Client: The target is ribonuclease E inhibitor RraB from Sphingomonadaceae: MVGAAVIDAVADVEIRWQSHVVTLFDENAEVLRGMRDRGVDLDVERTVDFSHIFPTERDAHNFIQACSKAGFAAVKTTVADMDDFDVTVSKAMTPSCVQISETEDLLGKLASRHNGRADGWGFWSN

The starting nanobody is: QVQLVETGGGLVQPGGSLRLSCTASGFAFRRIFMTWYRQAPGKQRELVAVIRGVSGSTNYTDSVRGRFTISRDNTKNMVYLQMNSLKPEDTAVYYCNVLNADSWGQGTQVTVSS

Predicted starting complex, target first:
């Protein structure tokens, strides 16, 4: 009985982890398919911007420092008269579903370590 | 190269309403935060409203709170600004923006006049 309960708990955690990654990938695949249908050339390298929100300026600053140590460029963006602090991280890539989803997941996890969360991504398509 | 297109402006009497629309055709995105700004003659551009990408939460500058509503339609990649109870001081060119970038569209003129 106890061993079965422990095994079930471990399986539940692993299933939830895998479901999160699969869900993120599936959502981005749908968005990218829509972009391709609208004529966006996804085989060209783009600067992709990833947005993140933090409850305090200190948290945003710590995230920027962590991104710099990890080799990312980060640009703090503050919206006047708002309580949130925005940080945009930009990365050059061919915007494949894998590249975007892995980057979004990695930066989102880094942001959560600093009380932040991911808030979308985009790029200029010219 | 930036294709932010604002529409819906016009001439309206005090107390009237307008609905502005914004399309970001030159930007490909997934649930990114978007903003409205305005610029009156001789003044600096000022923030009016923001809608967050993932949460969808909204906020407003004090002078429009309760009168203006920002919203979006993710299926059309559109963002809107519903402006009610318009006052002469709302007269300005209105601009939308994505990620608070330094690139701006042409804007749409709103004129509130008797």
């Amino acid at each position: 009985m106890v061993g079965a309960a422990v095994i079930d708990a471990v399986a539940d955690v692993e299933i939830r982890w895998q479901s999160h990654v699969v869900t993120l990938f599936d959502e981005n695949a749908e968005v990218l398919r829509g972009m391709r249908d609208r004529g966006v050339d996804l085989d060209v390298e783009r600067t992709v911007d990833f947005s993140h929100i933090f409850p305090t300026e200190r948290d945003a600053h710590n995230f920027i420092q962590a991104c710099s140590k990890a080799g990312f460029a980060a640009v703090k963006t503050t919206v006047a008269d708002m309580d949130d602090f925005d940080v945009t991280v930009s990365k050059a890539m061919t915007p494949s579903c894998v590249q975007i989803s892995e980057t979004e997941d990695l930066l989102g996890k880094l942001a959560s370590r600093h009380n932040g969360r991911a808030d979308g991504w985009g790029f200029w398509s010219n | 190269q930036v294709q932010l297109v604002e529409t819906g402006g016009g001439l309206v009497q005090p107390g009237g309403s307008l609905r502005l629309s914004c399309t970001a055709s030159g930007f490909a995105f997934r649930r990114i935060f978007m903003t409205w700004y305005r610029q009156a003659p001789g003044k600096q551009r000022e923030l009016v409203a923001v809608i967050r990408g993932v949460s969808g939460s909204t906020n407003y500058t004090d002078s429009v709170r309760g009168r203006f509503t920002i919203s979006r339609d993710n299926t059309k990649n559109m963002v809107y600004l519903q402006m009610n109870s318009l006052k002469p001081e709302d007269t300005a060119v209105y601009y939308c923006n994505v990620l608070n970038a330094d690139s701006w569209g042409q804007g749409t003129q709103v004129t509130v006049s008797s």

Where do they meet?

Consultant: Along target strand residues Asp119 to Gly122 and the following loop, with Phe123, Trp124 and Ser125. Nearby are helical Glu27 and Glu104, and an acidic stretch from Asp81 to Asp86. Numbering is sequential along each chain, not an antibody scheme. All structures and binding changes here are computed, not measured.

Client: Each trial swaps binder residues in the reference, the best design so far. Phe27 in CDR1 rests on target Gly122, Phe123 and Trp124; Arg52 in CDR2 pairs with target Asp84 and Asp86. Would F27W with R52Q bind less well?

Consultant: Yes, far less well, by prediction. No reliable pose emerges, so neither added bulk nor lost charge can be singled out.

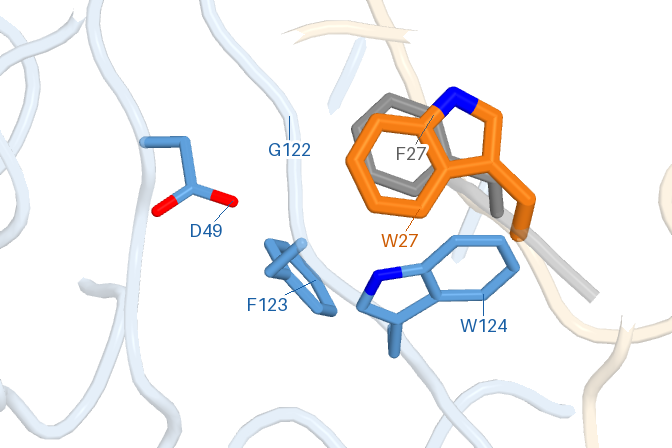
F27W near target Gly122, Phe123 and Trp124, with the old side chain gray, the new orange and the target blue. These views use one predicted model apiece and draw its polar contacts as dashes; some don't hold up in repeat predictions, and the text doesn't count them.

Client: In CDR2, Val54 packs against and backbone-bonds to target Asp119, which Ser55 grazes. Is binding preserved, improved or reduced following V54E with S55T?

Consultant: Reduced, in the model. Glu54 keeps those contacts, but probably suffers from placing one acid beside another.

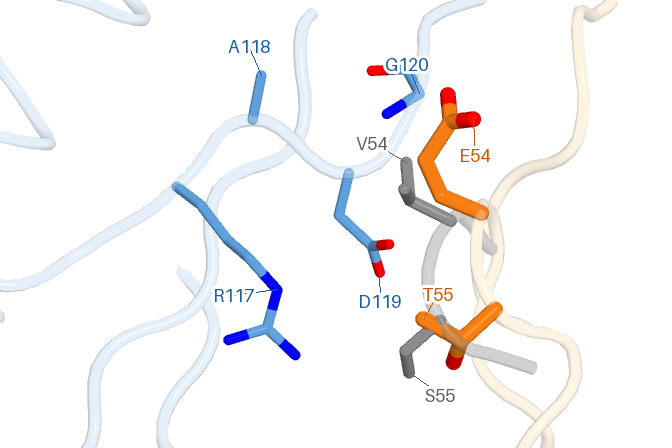
V54E and S55T near target Arg117 and Asp119.

Client: Phe33 in CDR1 lies against target Asp86. Would F33N with V54A help or hurt?

Consultant: Hurt, as predicted, leaving no dependable pose. Both side chains shrink, perhaps costing packing.

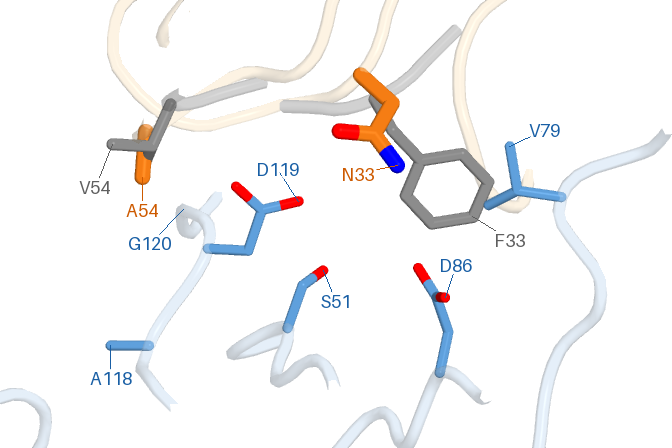
F33N and V54A near target Asp86 and Asp119.

Client: Gly26 shares a backbone hydrogen bond with target Ser125. Is G26I with F27M harmful or helpful?

Consultant: Harmful, computationally. Met27 retains only target Trp124, and binder Arg30 loses its bonds to target Glu104 and Trp121, suggesting a loosened CDR1.

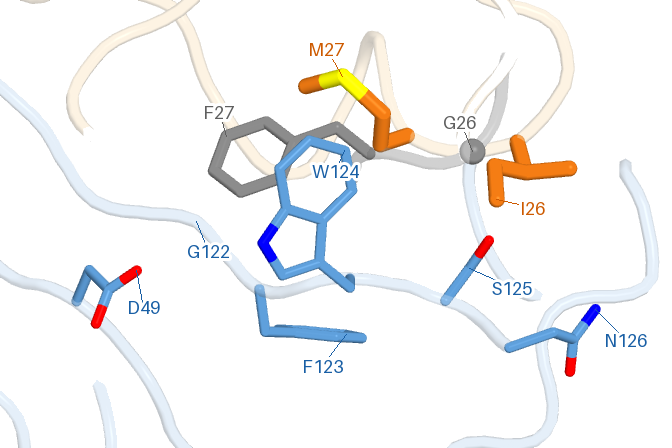
G26I and F27M near target Trp124 and Ser125.

Client: Back beside target Asp119, would V54N with S55L bind less well?

Consultant: Yes, weaker binding is expected. The pose is too uncertain for contacts to explain why.

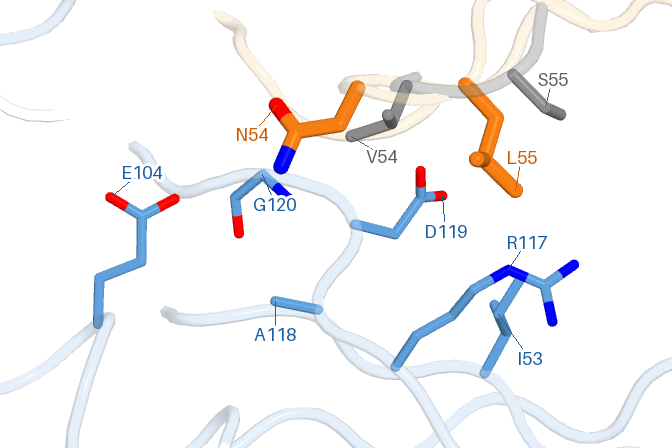
V54N and S55L near target Arg117 and Asp119.

Client: Ile32 packs against target Gly120 and Trp121. How does binding fare following F27N with I32S?

Consultant: It is predicted to fall. Both new residues merely skim the target, and backbone bonds to target Phe123 and Ser125 disappear. Small polar groups may support this loop poorly.

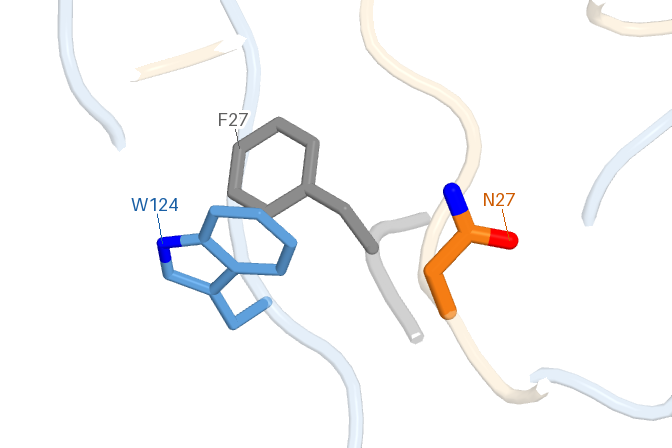
F27N near target Trp124, with the old binder laid onto the new pose.

Client: Ala28 touches target Met35 and backbone-bonds to target Phe123; Phe29 only brushes that area. Would A28N with F29T help or hurt?

Consultant: Neither, really, in the model, so the reference stays. Asn28 keeps the backbone bond and adds target Val40 and Ser125, while Thr29 hydrogen-bonds to target Trp121. These may offset the lost ring.

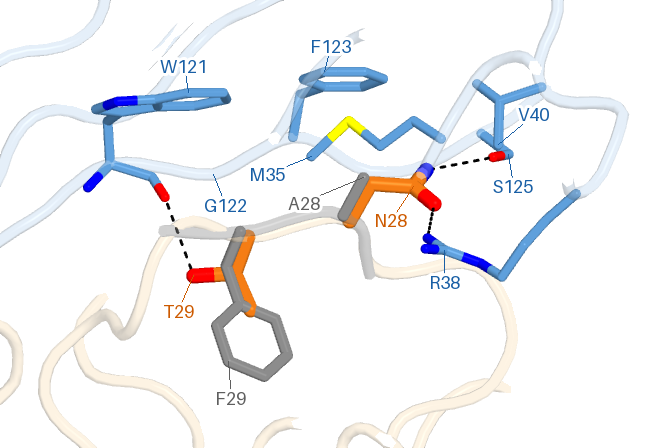
A28N and F29T near target Met35, Trp121 and Phe123.

Client: Binder Gly53 bonds through its backbone to target Asp119. Is R52N with G53Y harmful or helpful?

Consultant: Very harmful, by prediction, with no trustworthy pose. Asparagine cannot reproduce arginine's salt bridges, and tyrosine may strain the loop.

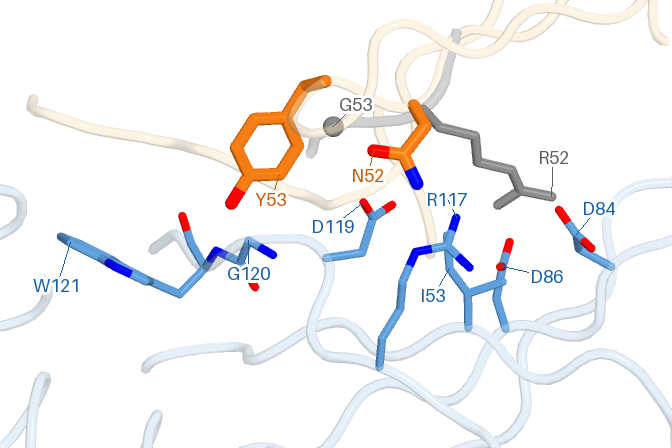
R52N and G53Y near target Asp84, Asp86 and Asp119, with the variant laid onto the earlier pose.

Client: Arg31 forms a salt bridge with target Glu27. Would F29M with R31H bind less well?

Consultant: Yes, the model expects so. Met29 and His31 make only glancing contact, and the vanished bridge is a plausible cause.

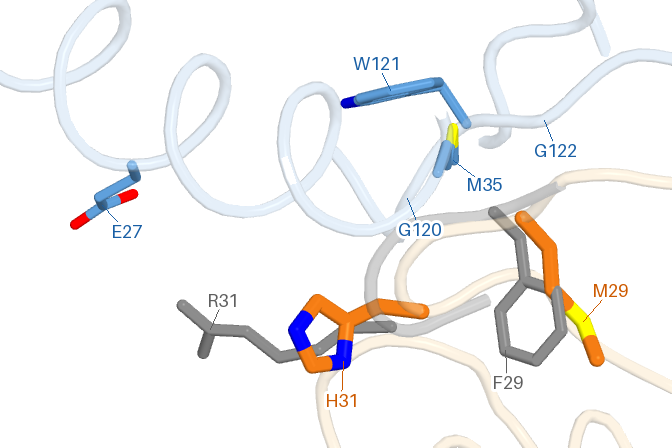
F29M and R31H near target Glu27 and Trp121.

Client: Phe33 faces target Asp86, and Ser55 grazes target Arg117. Is binding preserved, improved or reduced following F33R with S55D?

Consultant: Improved, by prediction, and this becomes the reference. Arg33 forms a salt bridge with target Asp86, and Asp55 with target Arg117. Matching charges likely outweigh Asp55's closeness to target Asp119, though the credit cannot be divided.

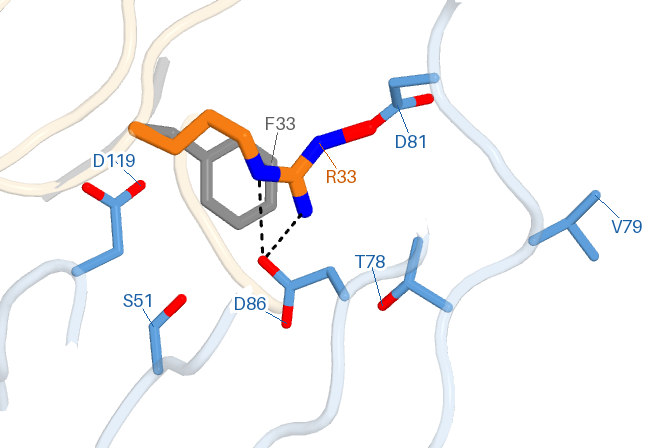
F33R near target Ser51, Asp81 and Asp86.

Client: Arg33 holds target Asp86; Arg52 now pairs with target Asp84 but sits near target Arg117. Would R33N with R52Y help or hurt?

Consultant: Hurt, in the model. Both new residues hydrogen-bond to target aspartates, but their salt bridges go, as does Asp55's. Neutral bonds seem insufficient compensation here.

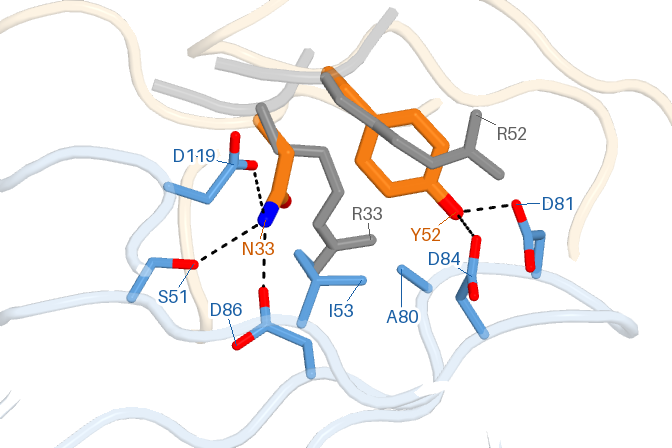
R33N and R52Y near target Asp81, Asp84 and Asp86.

Client: And R52Y with V54R, replacing that same Arg52 and the valine on target Asp119: harmful or helpful?

Consultant: Helpful, as computed, so both carry forward. Tyr52 lies across target Ile53, Ala80 and Asp119 and hydrogen-bonds to target Asp81. Arg54 reaches target Glu27 and Glu104. Since Tyr52 appears in both trials, keeping Arg33, adding Arg54 or both probably makes the difference.

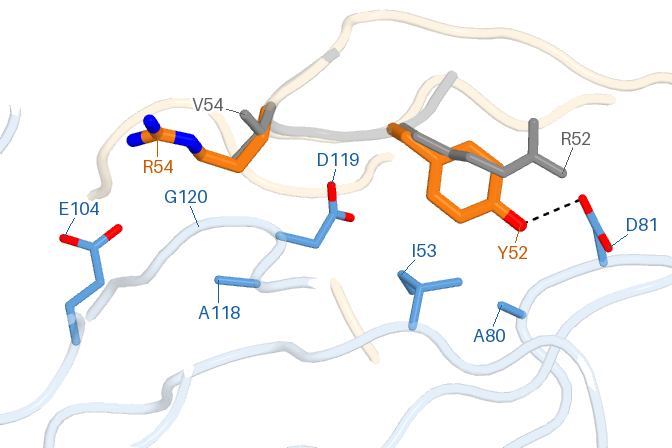
R52Y and V54R near target Ile53, Asp81, Glu104 and Asp119.

Client: With Tyr52 so placed and Gly53 bonded to target Asp119, would Y52H with G53Y bind less well?

Consultant: Yes, by prediction. His52 loses target Ala80 and Asp81; Tyr53 adds packing, but the pose moves. The smaller ring or the missing glycine could be responsible.

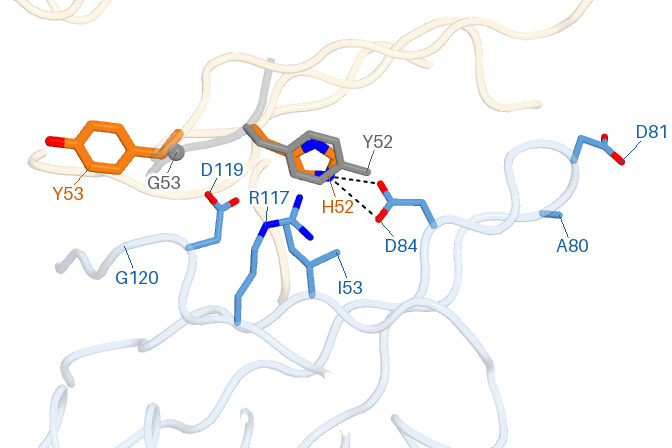
Y52H and G53Y near target Ala80, Asp81 and Asp119.

Client: Arg30 bridges target Glu27 and Glu104, and both it and Ile32 touch target Trp121. What happens to binding following R30N with I32P?

Consultant: It is predicted to improve, giving a new reference. Asn30 touches only target Val31, and Pro32 nothing steadily, but binder Phe29 now packs against target Asp49 and Trp121. Proline may reshape CDR1, while Arg54 already serves both glutamates.

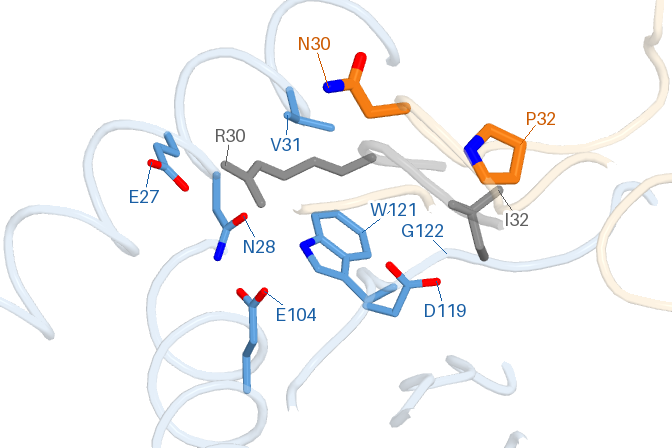
R30N and I32P near target Glu27, Val31 and Trp121.

Client: Phe27 now rests on target Trp124, and Tyr52 still bonds to target Asp81. Would F27L with Y52L help or hurt?

Consultant: Hurt greatly, in the model. Leu27 keeps target Trp124, Leu52 keeps only target Ile53, and Phe29 loses packing. Leucine apparently cannot replace at least one of these rings.

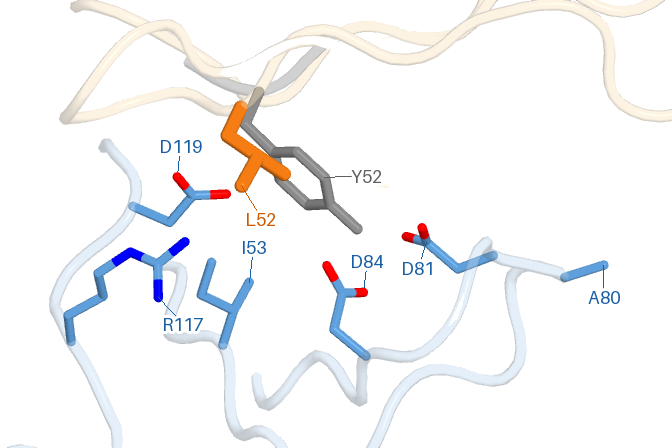
Y52L near target Ile53, Ala80 and Asp81.

Client: Arg33 contacts target Ala80 and Asp86; Ser57 in CDR2 skims target Arg117. Is R33L with S57L harmful or helpful?

Consultant: Very harmful, by prediction. Both leucines make little contact, and the binder shifts. Losing the Asp86 salt bridge is the likelier cause, consistent with the R33N variant.

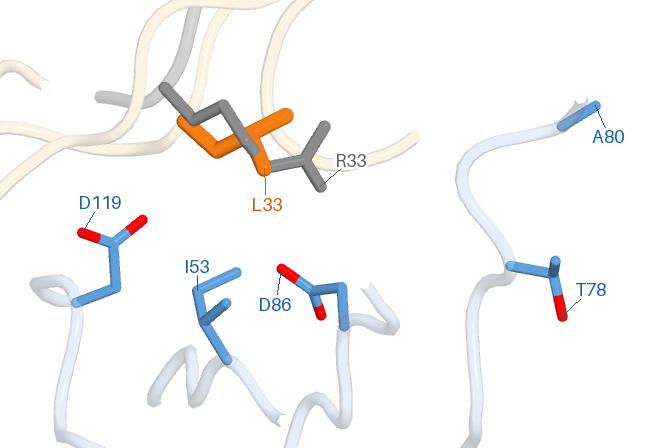
R33L near target Ala80 and Asp86.

Client: Ala28 sits against target Met35 and Phe123, and Asp55 pairs with target Arg117. Would A28V with D55E bind less well?

Consultant: Yes, much less well, as modelled. Val28 keeps its contacts and adds target Val40, but Glu55 loses the salt bridge. Side-chain length may matter alongside charge, though valine could also contribute.

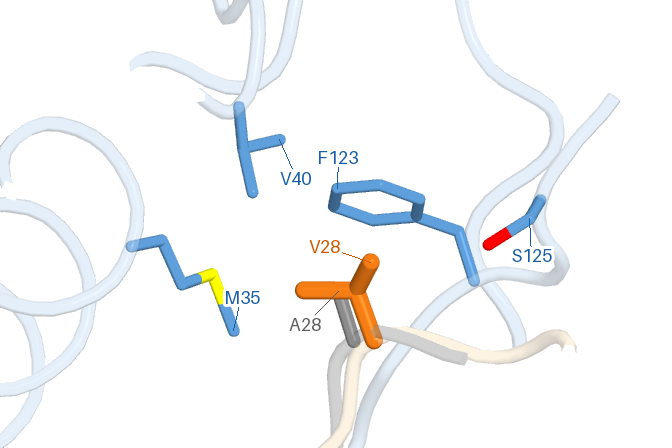
A28V near target Met35, Val40 and Phe123.

Client: Phe29 packs against target Asp49 and Trp121 through Trp124; Asn100 in CDR3 touches target Thr78. Is binding preserved, improved or reduced following F29V with N100H?

Consultant: Sharply reduced, by prediction. Both new residues scarcely reach the target. The ring seems important once seated, unlike when it only brushed the surface and threonine was tolerated, but N100H may share the blame.

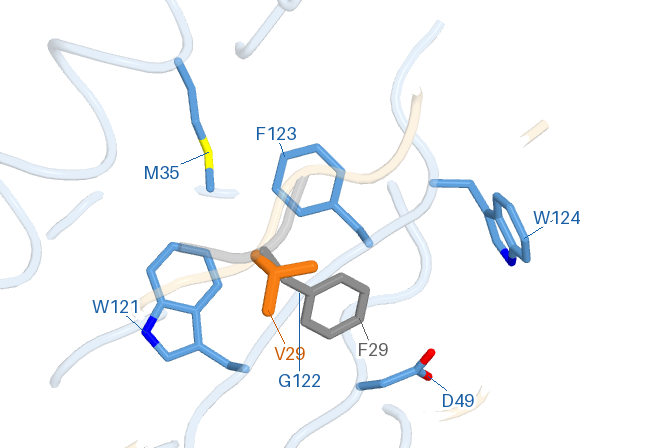
F29V near target Asp49, Trp121 and Trp124.

Client: Which design is best overall?

Consultant: The one carrying R30N, I32P, F33R, R52Y, V54R and S55D, predicted to bind far better than the start, with a confidently modelled interface: QVQLVETGGGLVQPGGSLRLSCTASGFAFNRPRMTWYRQAPGKQRELVAVIYGRDGSTNYTDSVRGRFTISRDNTKNMVYLQMNSLKPEDTAVYYCNVLNADSWGQGTQVTVSS

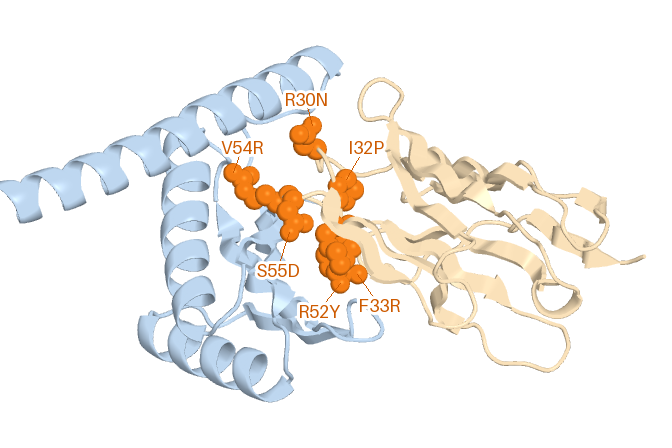
The whole final complex, target pale blue and binder pale orange, with changed side chains as orange spheres.

Client: What does this target want from a binder?

Consultant: The predictions favor matched charges: arginine at binder position 33 for target Asp86, arginine at 54 for target Glu27 and Glu104, and aspartate at 55 for target Arg117. They favor rings too: Tyr52 across target Ile53, Ala80 and Asp81, and Phe27 and Phe29 along target Trp121 to Trp124, with Asn30 and Pro32 possibly shaping that loop. Binder Gly26, Ala28 and Gly53 supply backbone hydrogen bonds.

They disfavor uncharged residues at 33, an acid at 54, glutamate at 55, tyrosine at 53, and trading the seated rings for aliphatic side chains. Because the swaps come in pairs, each single-position preference remains an inference.